Antibody variants against a TRASH domain protein

An aspartate on a short helix, with several side chains of one antibody loop gathered around it, is the most distinctive residue of this site. It belongs to the target, a TRASH domain-containing protein from unclassified Desulfobacteraceae. Every structure and binding effect described here is computed, and none has been measured.

Target sequence: MIFLKLLFFGTAFFFGYRIVKPWLSKHISIHISNGNKEEIEDVMVKDPCCETYFPKRDGVYAHIRGQDFYFCSKECRDKYLETLK

Starting antibody Fv: VH: EVQLVESGGALVQPGRSLRLSCAASGFTFSDYWMHWVRQAPGKGLEWVSGIKRSGRPIGYADSVKGRFTISRDNAKNSLYLQVNSLRAEDTALYYCVKEGIVKVGDYYVSGVMDYWGQGTLVTVSS VL: DIVMTQFPLSLPVTPGEPASISCRSSQSVSSTDVLTTLDWYLQKPGQSPQLLIYLVSNRFSGVPDRFSGSGSGTDFTLKISRVEAEDVGVYYCMQHFSEPTFGQGTRLEIK

A model of the two together, with the target as the first chain:
């Protein structure tokens, strides 16, 4: 009875650790290696249509022909897609 | 499986405040824009507010500007709506909504409200 | 704000027959001809809204092929080729070219 409970908790901890560790290590490493969390999370990118720089996390997302793009607006995304006709 | 669970709705008097919460699971919450949409009893859908991945608001419906504040906590996979100075016309079921990515031809684009929670009811009555 | 107007507001239909719901926007819901940001939702009785059609004519995952969408400019249409009992509910169009706005809803009923 007690041995079976210990085995169950051991396996649950192991699988939980394997799932959480990569995610936790990524997030902890980002915080530890950089004293300014905002700079890591607010990477500046250039809109490929209007060339305006803006925070990546504010961007309108599209995936086009195997590449990720971020736009400052839906209008810029639509204009860019039109150029690819 | 995407799950969105709203809470914090209650019966309150006019002029009071509430904080609505939405717990998200089954997706990487920090990668997606999120929305609040409400539905008054027997009425249609009204967009209330949306929020970017950064935590900056997309905007607010005119009916709630200056009274409601949207926020998120990406570490807690949570979306919030602070609802202040409540009025009878704010009585509604408030839905938490995920903005997803969809395929169009050879492209994948964001902007579509693909998953909705069950809603939390706010009733404003004297 | 872009106003979305639906017709009809109430639509009684005999099972097995087609249904058509119209949606008109007060102004264009696209800046180009590439993407038109007009979606359709169904809210079945007692349920949350669910996405049916996105970007005018694209069926969302799991949506039967009896549902189709079309339109351009300011005029859009959702069609159901053969109405089934499970299709009852309120249908909403929504634009998200600007801050999202919904149509008033069209109640589809079995008569």
């Amino acid at each position: 009875m007690i041995f079976l409970k210990l085995l169950f908790f051991g396996t649950a901890f192991f699988f939980g650790y394997r799932i959480v560790k990569p995610w936790l290590s990524k997030h902890i490493s980002i915080h530890i290696s950089n004293g300014n969390k905002e700079e890591i999370e607010d990477v500046m990118v250039k809109d490929p249509c209007c060339e305006t720089y803006f925070p990546k996390r504010d961007g309108v997302y599209a995936h086009i022909r195997g590449q990720d793009f971020y736009f400052c607006s839906k209008e810029c995304r639509d204009k860019y897609l039109e150029t690819l006709k | 499986e995407v799950q969105l669970v709203e809470s914090g709705g209650a019966l309150v008097q006019p002029g009071r405040s509430l904080r609505l919460s939405c717990a998200a699971s089954g997706f990487t919450f920090s990668d997606y824009w999120m929305h609040w949409v409400r539905q008054a009893p027997g009425k249609g859908l009204e967009w209330v507010s949306g929020i970017k991945r950064s935590g900056r608001p997309i905007g607010y419906a005119d009916s709630v500007k200056g009274r409601f504040t949207i926020s998120r906590d990406n570490a807690k996979n949570s979306l919030y709506l602070q609802v202040n100075s409540l009025r009878a016309e704010d009585t509604a079921l408030y839905y938490c909504v995920k903005e997803g990515i969809v395929k169009v031809g050879d492209y994948y684009v964001s902007g579509v409200m693909d998953y909705w929670g069950q809603g939390t009811l706010v009733t404003v009555s004297s | 704000d872009i106003v979305m107007t639906q017709f009809p507001l109430s639509l009684p239909v005999t099972p097995g027959e087609p249904a058509s719901i119209s949606c008109r926007s007060s102004q264009s819901v696209s800046s180009t001809d590439v993407l038109t940001t007009l979606d359709w939702y169904l809210q079945k009785p007692g349920q949350s809204p669910q996405l049916l059609i996105y970007l005018v004519s694209n069926r969302f995952s799991g949506v039967p092929d009896r549902f189709s969408g079309s339109g351009s400019g300011t005029d859009f249409t959702l069609k159901i080729s053969r109405v089934e009992a499970e299709d009852v509910g309120v249908y909403y169009c929504m634009q998200h070219f600007s801050e999202p706005t919904f149509g008033q809803g069209t109640r589809l009923e079995i008569k």

Antibody residues are marked HC for the heavy chain or LC for the light chain and are numbered sequentially along each chain, while unmarked residues are the target's. CDR-H2 surrounds that aspartate, Asp58, and its neighbor Arg57. CDR-H3 pairs with the strand carrying Tyr61 and His63, and the light chain rests on the helix from Lys74 to Glu82. Each variant is made from the working design, the best one so far, and compared with it.

The first variant is HC R53Y/R56M, and the verdict is a large predicted loss. In CDR-H2, HC Arg53 hydrogen bonds to the backbone of Lys56 and Gly59 and lies against Arg57, while HC Arg56 forms a salt bridge with Asp58. The variant has no reliable pose. Neither replacement offers arginine's charge or its array of hydrogen bond donors, though their shares in the loss cannot be separated.

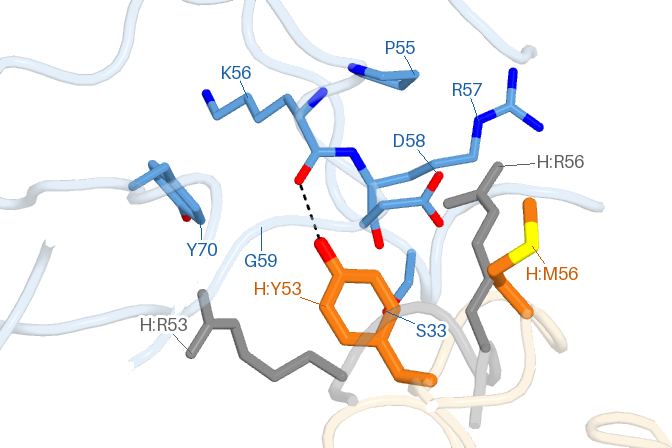
HC R53Y/R56M near Lys56, Arg57, Asp58 and Gly59, with old side chains in gray, new ones in orange and target residues in blue. These views use one predicted model apiece and draw its polar contacts as dashes; some don't hold up in repeat predictions, and the text doesn't count them.

With LC S31F/L35I, predicted binding falls far below the working design. In CDR-L1, LC Ser31 only grazes Glu75 and Asp78, and LC Leu35 sits against Asp78 and Leu81. No dependable pose emerges, so contacts cannot show whether the added ring or the altered branching is responsible.

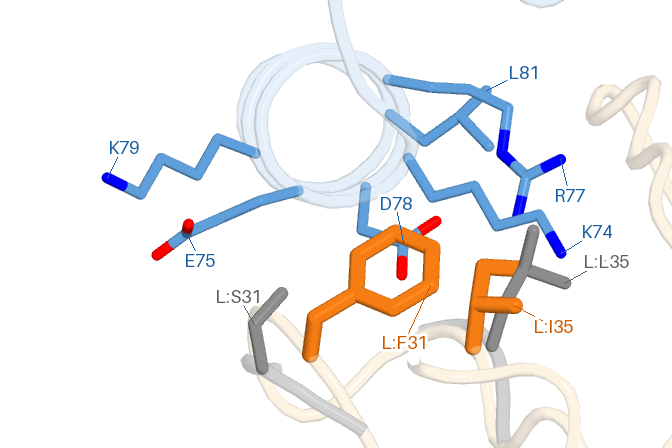
LC S31F/L35I overlaid on the earlier pose, near Glu75, Asp78 and Leu81.

HC G105E/Y108D is predicted to enhance affinity. Position 105 of CDR-H3 has no steady target contact as glycine or glutamate. HC Asp108 pairs its backbone with His63 and rests against it, just as the tyrosine does. These contacts do not explain the gain, and neither change can be credited alone. Both enter the working design.

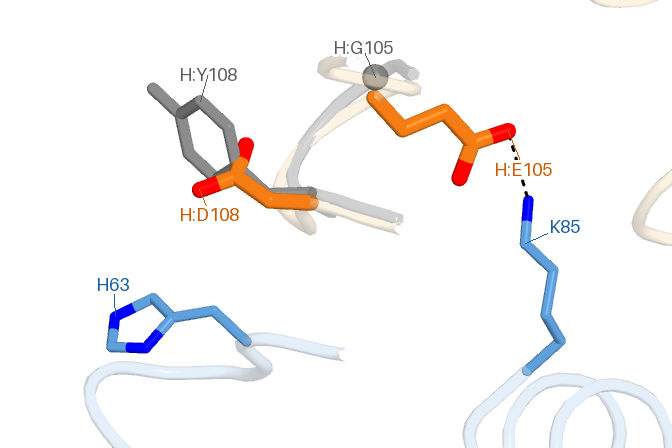
HC G105E/Y108D with His63 and Lys85, the old binder overlaid on the new pose.

For HC K52R/LC S31L, the verdict is a predicted loss. HC Arg52 keeps the lysine's contact with Asp58 and adds a hydrogen bond to its backbone. LC Leu31 presses against Glu75 and Lys79, while LC Thr32 lets go of Lys79. A greasy side chain between charged residues may be a poor trade, but the pair leaves the cause open.

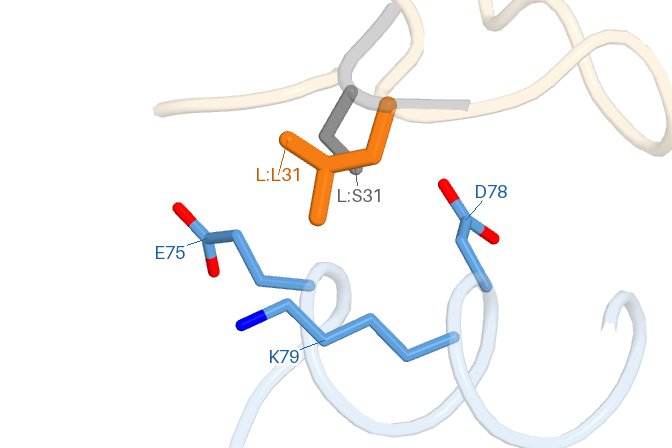
LC S31L beside Glu75, Asp78 and Lys79.

HC R53E sends predicted binding sharply down. The arginine hydrogen bonds to the backbone of Lys56 and Gly59 and lies against Arg57 and Tyr70, whereas the glutamate variant finds no convincing pose. Glutamate is shorter and cannot donate to backbone carbonyls, so this single change suggests that the site depends on a long, positive donor here.

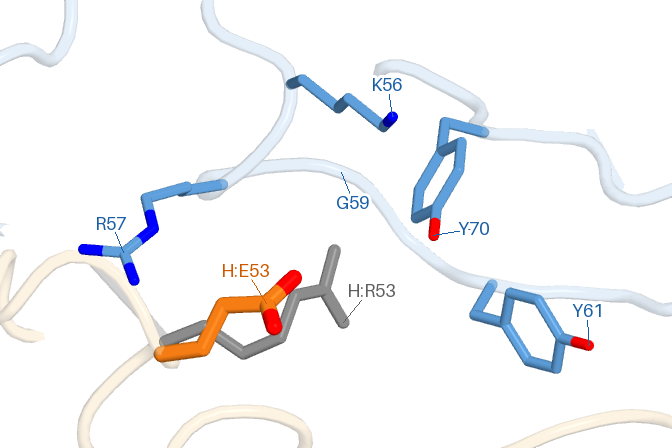
HC R53E overlaid on the earlier pose, near Lys56, Arg57, Gly59 and Tyr70.

HC W33F is predicted to enhance affinity greatly. The CDR-H1 tryptophan touches Val60, while the smaller phenylalanine settles against Asp58. HC Arg56 gains contact with Pro55, and HC Ser54 loses a backbone hydrogen bond with Arg57. The compact ring may let the neighboring loops fit the Asp58 helix better. HC Phe33 is carried forward.

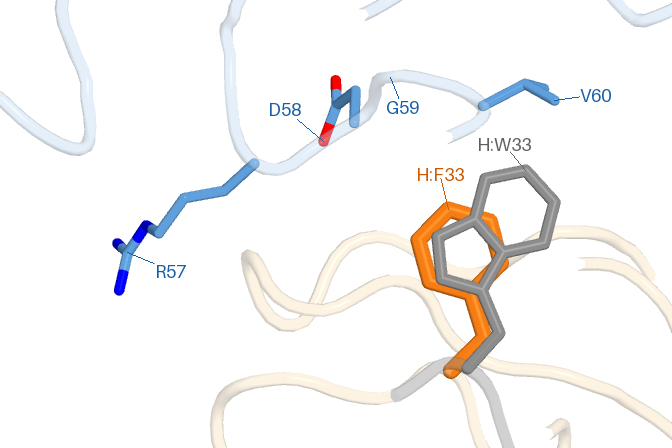
HC W33F beside Arg57, Asp58, Gly59 and Val60.

Next is HC D108Y, and the verdict is a large predicted loss. HC Asp108 pairs with His63 through its backbone, and restoring the tyrosine leaves no trustworthy pose. Tyrosine makes the same pairing in the starting design, so contacts do not explain the drop. The working design keeps the aspartate.

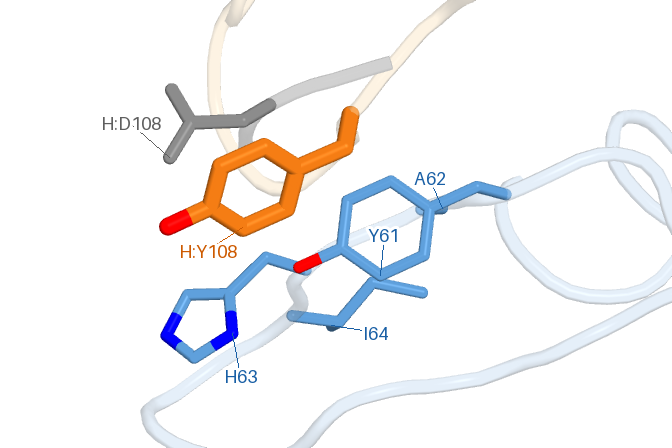
HC D108Y overlaid on the earlier pose, near Tyr61, Ala62, His63 and Ile64.

With HC V109I, predicted binding stays about level. The CDR-H3 valine brushes Tyr61, Ala62 and Arg77, and isoleucine makes firmer contact with Arg77. There appears to be room for an extra methyl group but little reward for it, and the valine stays.

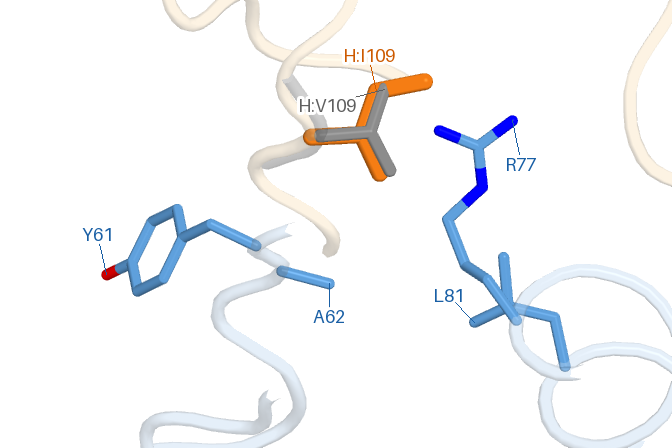
HC V109I among Tyr61, Ala62, Arg77 and Leu81.

HC D108Y/LC T37Y is predicted to enhance affinity. HC Tyr108 keeps the backbone pairing with His63 and rests against that residue. In CDR-L1, LC Thr37 scarcely reaches Arg77, but the tyrosine lies against Lys74 and Asp78 and hydrogen bonds to Arg77 and Asp78. HC Val109 and HC Ser110 also tighten on Arg77, and LC Ser31 gains a hydrogen bond to Asp78, although LC Leu35 loses touch with it.

Since HC D108Y alone fares badly on the same background, the improvement points to LC Tyr37, whose long ring and hydroxyl seem well suited to this charged helix. Both changes join the working design.

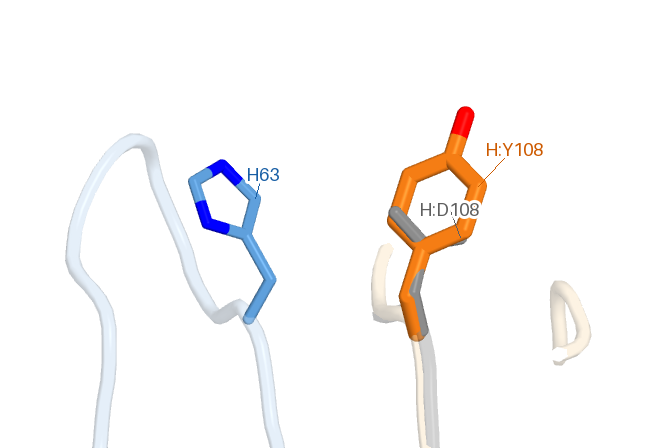
HC D108Y beside His63.

The verdict on HC F33A is a large predicted loss. Alanine has no steady target contact where phenylalanine meets Asp58, and the pose shifts. HC Arg53 loses its backbone pairing with Arg57, HC Ser110 its packing against Tyr61, and LC Tyr37 its hydrogen bond to Arg77. The ring therefore seems to support the placement of the whole antibody.

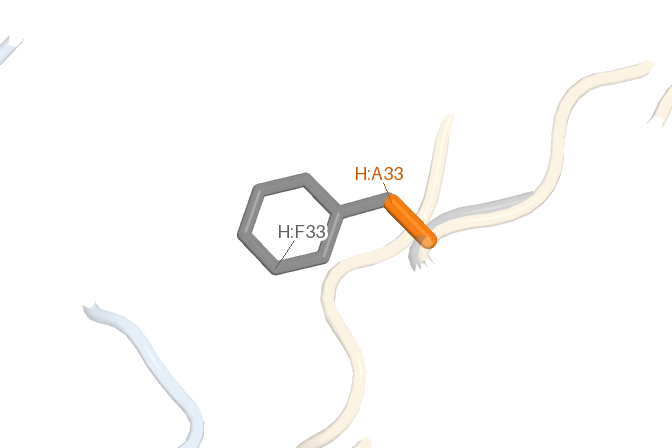
HC F33A, with the old binder overlaid on the new pose and no target residue close enough to draw.

LC L35F lowers predicted binding relative to the working design. Phenylalanine keeps the leucine's contact with Leu81 and adds Asp78, but the pose moves. LC Ser31 loses its hydrogen bond to Asp78, and LC Thr32 leaves Glu82. The larger side chain probably wins its contact at its neighbors' expense.

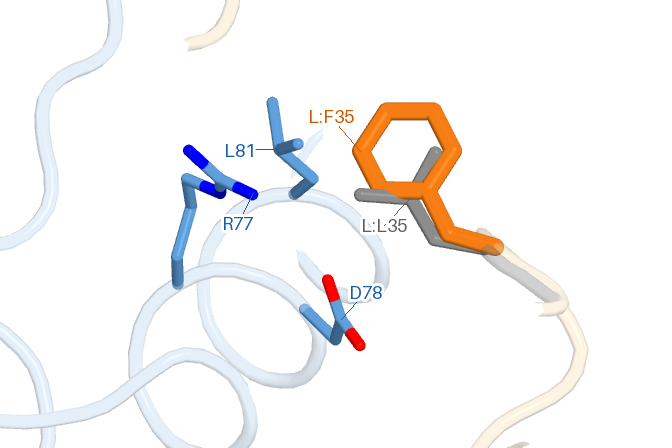
LC L35F near Arg77, Asp78 and Leu81, the old binder overlaid on the new pose.

HC F33M/Y108S is predicted to reduce affinity severely. It removes the rings that rest on Asp58 and His63, and no reliable pose results. Flexible methionine may be a poor substitute for HC Phe33, but the serine could contribute as well.

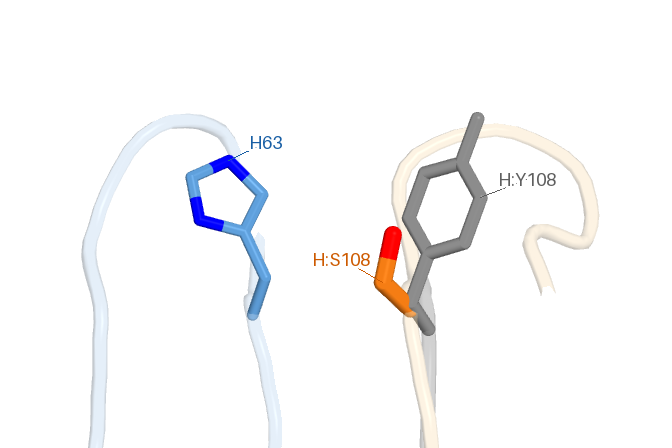
HC Y108S beside His63.

For HC F33Y/I101V, the verdict is a large predicted loss. One change adds a hydroxyl to the ring against Asp58, and the other shortens the CDR-H3 side chain resting on Tyr61. Both look conservative, yet the antibody has no well-defined placement, and either could be the cause.

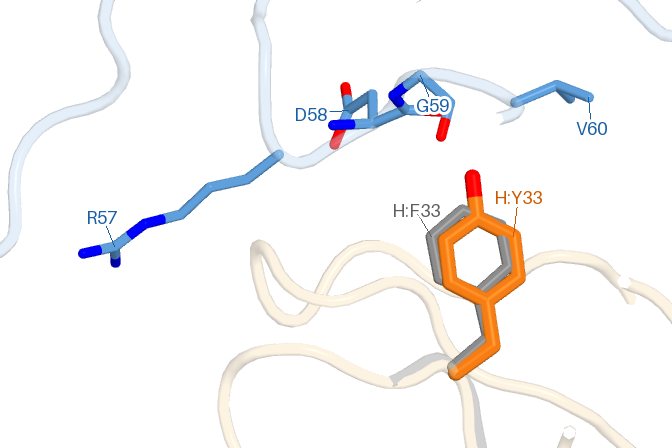
HC F33Y overlaid on the earlier pose, near Arg57, Asp58, Gly59 and Val60.

LC H96S leaves predicted binding essentially flat. This CDR-L3 residue hydrogen bonds to Lys74 through its backbone, which serine does too. Nearby, LC Thr32 picks up Lys79 and LC Leu35 picks up Asp78. The imidazole appears dispensable, but with nothing gained the histidine remains.

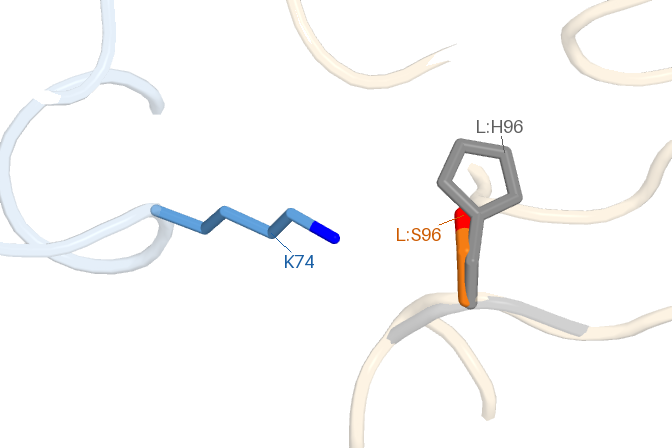
LC H96S beside Lys74.

HC F33W/LC Y37D is predicted to reduce affinity. The tryptophan only skims the stretch from Arg57 to Val60. LC Asp37 trades the tyrosine's packing and hydrogen bonds for a salt bridge with Arg77, but sits close to the like charge of Asp78. HC Val109 and HC Ser110 loosen from Arg77, despite new CDR-L1 contacts along the helix. Repulsion may offset the salt bridge, though the returning tryptophan could account for the loss by itself.

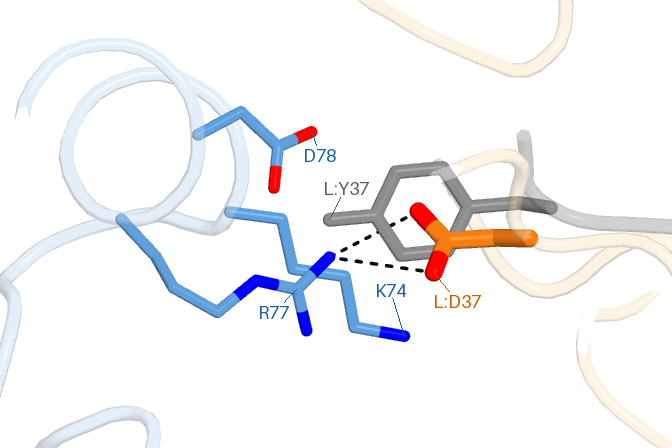
LC Y37D among Lys74, Arg77 and Asp78.

With HC V109Y/LC F97R, the verdict is a large predicted loss. HC Tyr109 extends the valine's contact with Arg77 to Ala62 and Leu81, and HC Tyr107 gains a hydrogen bond to Arg65. In CDR-L3, the phenylalanine grazes Lys74 and Glu75, and the arginine only Lys74. The added contacts do not explain the result. Crowding between strand and helix is possible, as is a cost for putting positive charge near Lys74.

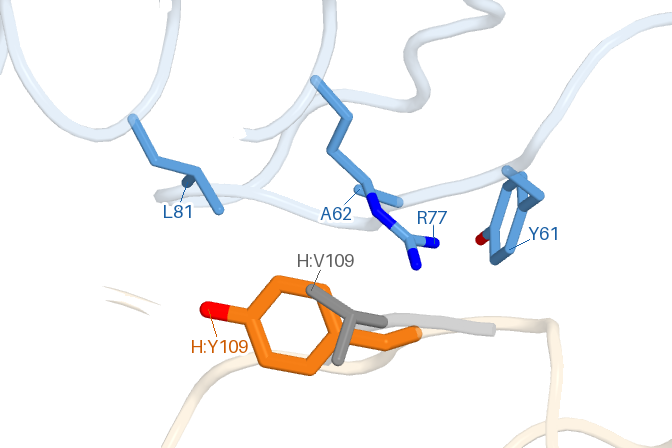
HC V109Y among Tyr61, Ala62, Arg77 and Leu81.

HC R53G/LC S31W takes predicted binding far below the working design. Glycine keeps the backbone pairing with Arg57 but loses the arginine's hydrogen bonds to Lys56 and Gly59. LC Trp31 replaces the serine's hydrogen bond to Asp78 with one to its backbone and spreads over Asp78, Leu81 and Glu82. Losing the arginine is a likely cause, given HC R53E, although the tryptophan is not tested separately.

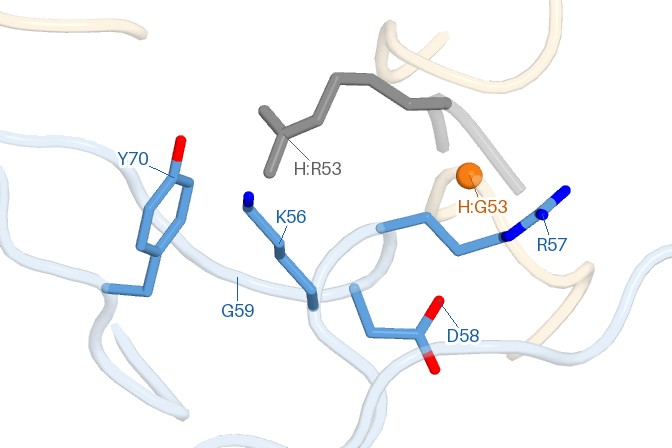
HC R53G near Lys56, Arg57, Gly59 and Tyr70.

HC Y108I/V109I is predicted to reduce affinity sharply. HC Tyr108 pairs with His63 and HC Val109 rests on Arg77, but the variant yields no dependable pose. HC V109I alone is neutral on an earlier background, which casts suspicion on the isoleucine at 108 or on the combination.

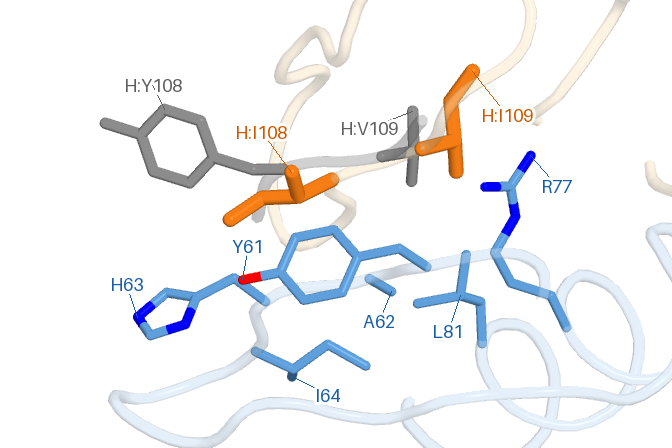
HC Y108I/V109I overlaid on the earlier pose, near Tyr61, His63, Arg77 and Leu81.

The best design overall carries HC W33F/G105E and LC T37Y, with HC Tyr108 back as it began. It is predicted to bind far better than the start, and its modelled interface is well defined.

Final antibody Fv: VH: EVQLVESGGALVQPGRSLRLSCAASGFTFSDYFMHWVRQAPGKGLEWVSGIKRSGRPIGYADSVKGRFTISRDNAKNSLYLQVNSLRAEDTALYYCVKEGIVKVEDYYVSGVMDYWGQGTLVTVSS VL: DIVMTQFPLSLPVTPGEPASISCRSSQSVSSTDVLTYLDWYLQKPGQSPQLLIYLVSNRFSGVPDRFSGSGSGTDFTLKISRVEAEDVGVYYCMQHFSEPTFGQGTRLEIK

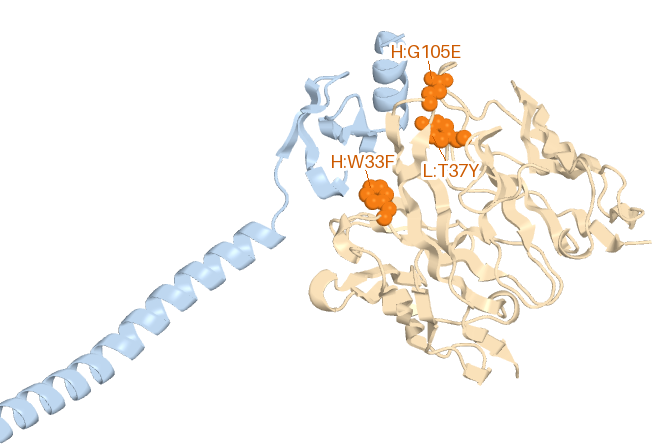
The final complex, with the target in pale blue, the binder in pale orange and side chains that differ from the start as orange spheres.

Around Asp58, the predictions favor a compact aromatic ring, phenylalanine, at HC 33 and a long, positive hydrogen bond donor, arginine, at HC 53. They also support keeping HC Lys52, HC Ser54 and HC Arg56 around the aspartate, though none is tested alone. Along the strand, the favored designs pair the backbones of HC 108 and HC Ser110 with His63 and Tyr61, with HC Ile101 and HC Tyr107 packing alongside. Tyrosine or aspartate can serve at HC 108, depending on the rest of the antibody, and valine or isoleucine at HC 109. HC Glu105 has no demonstrated role of its own.

On the Lys74 to Glu82 helix, the predictions favor tyrosine at LC 37, reaching both Arg77 and Asp78, with leucine at LC 35 against Leu81 and a small polar serine at LC 31. They argue against removing the ring at HC 33, reversing the charge at HC 53 or putting a ring at LC 35. Large hydrophobic residues at LC 31 and an acid at LC 37 also look unpromising, on evidence from paired changes only. Extra contact is not enough by itself, since several variants that touch more of this target are predicted to bind it less well.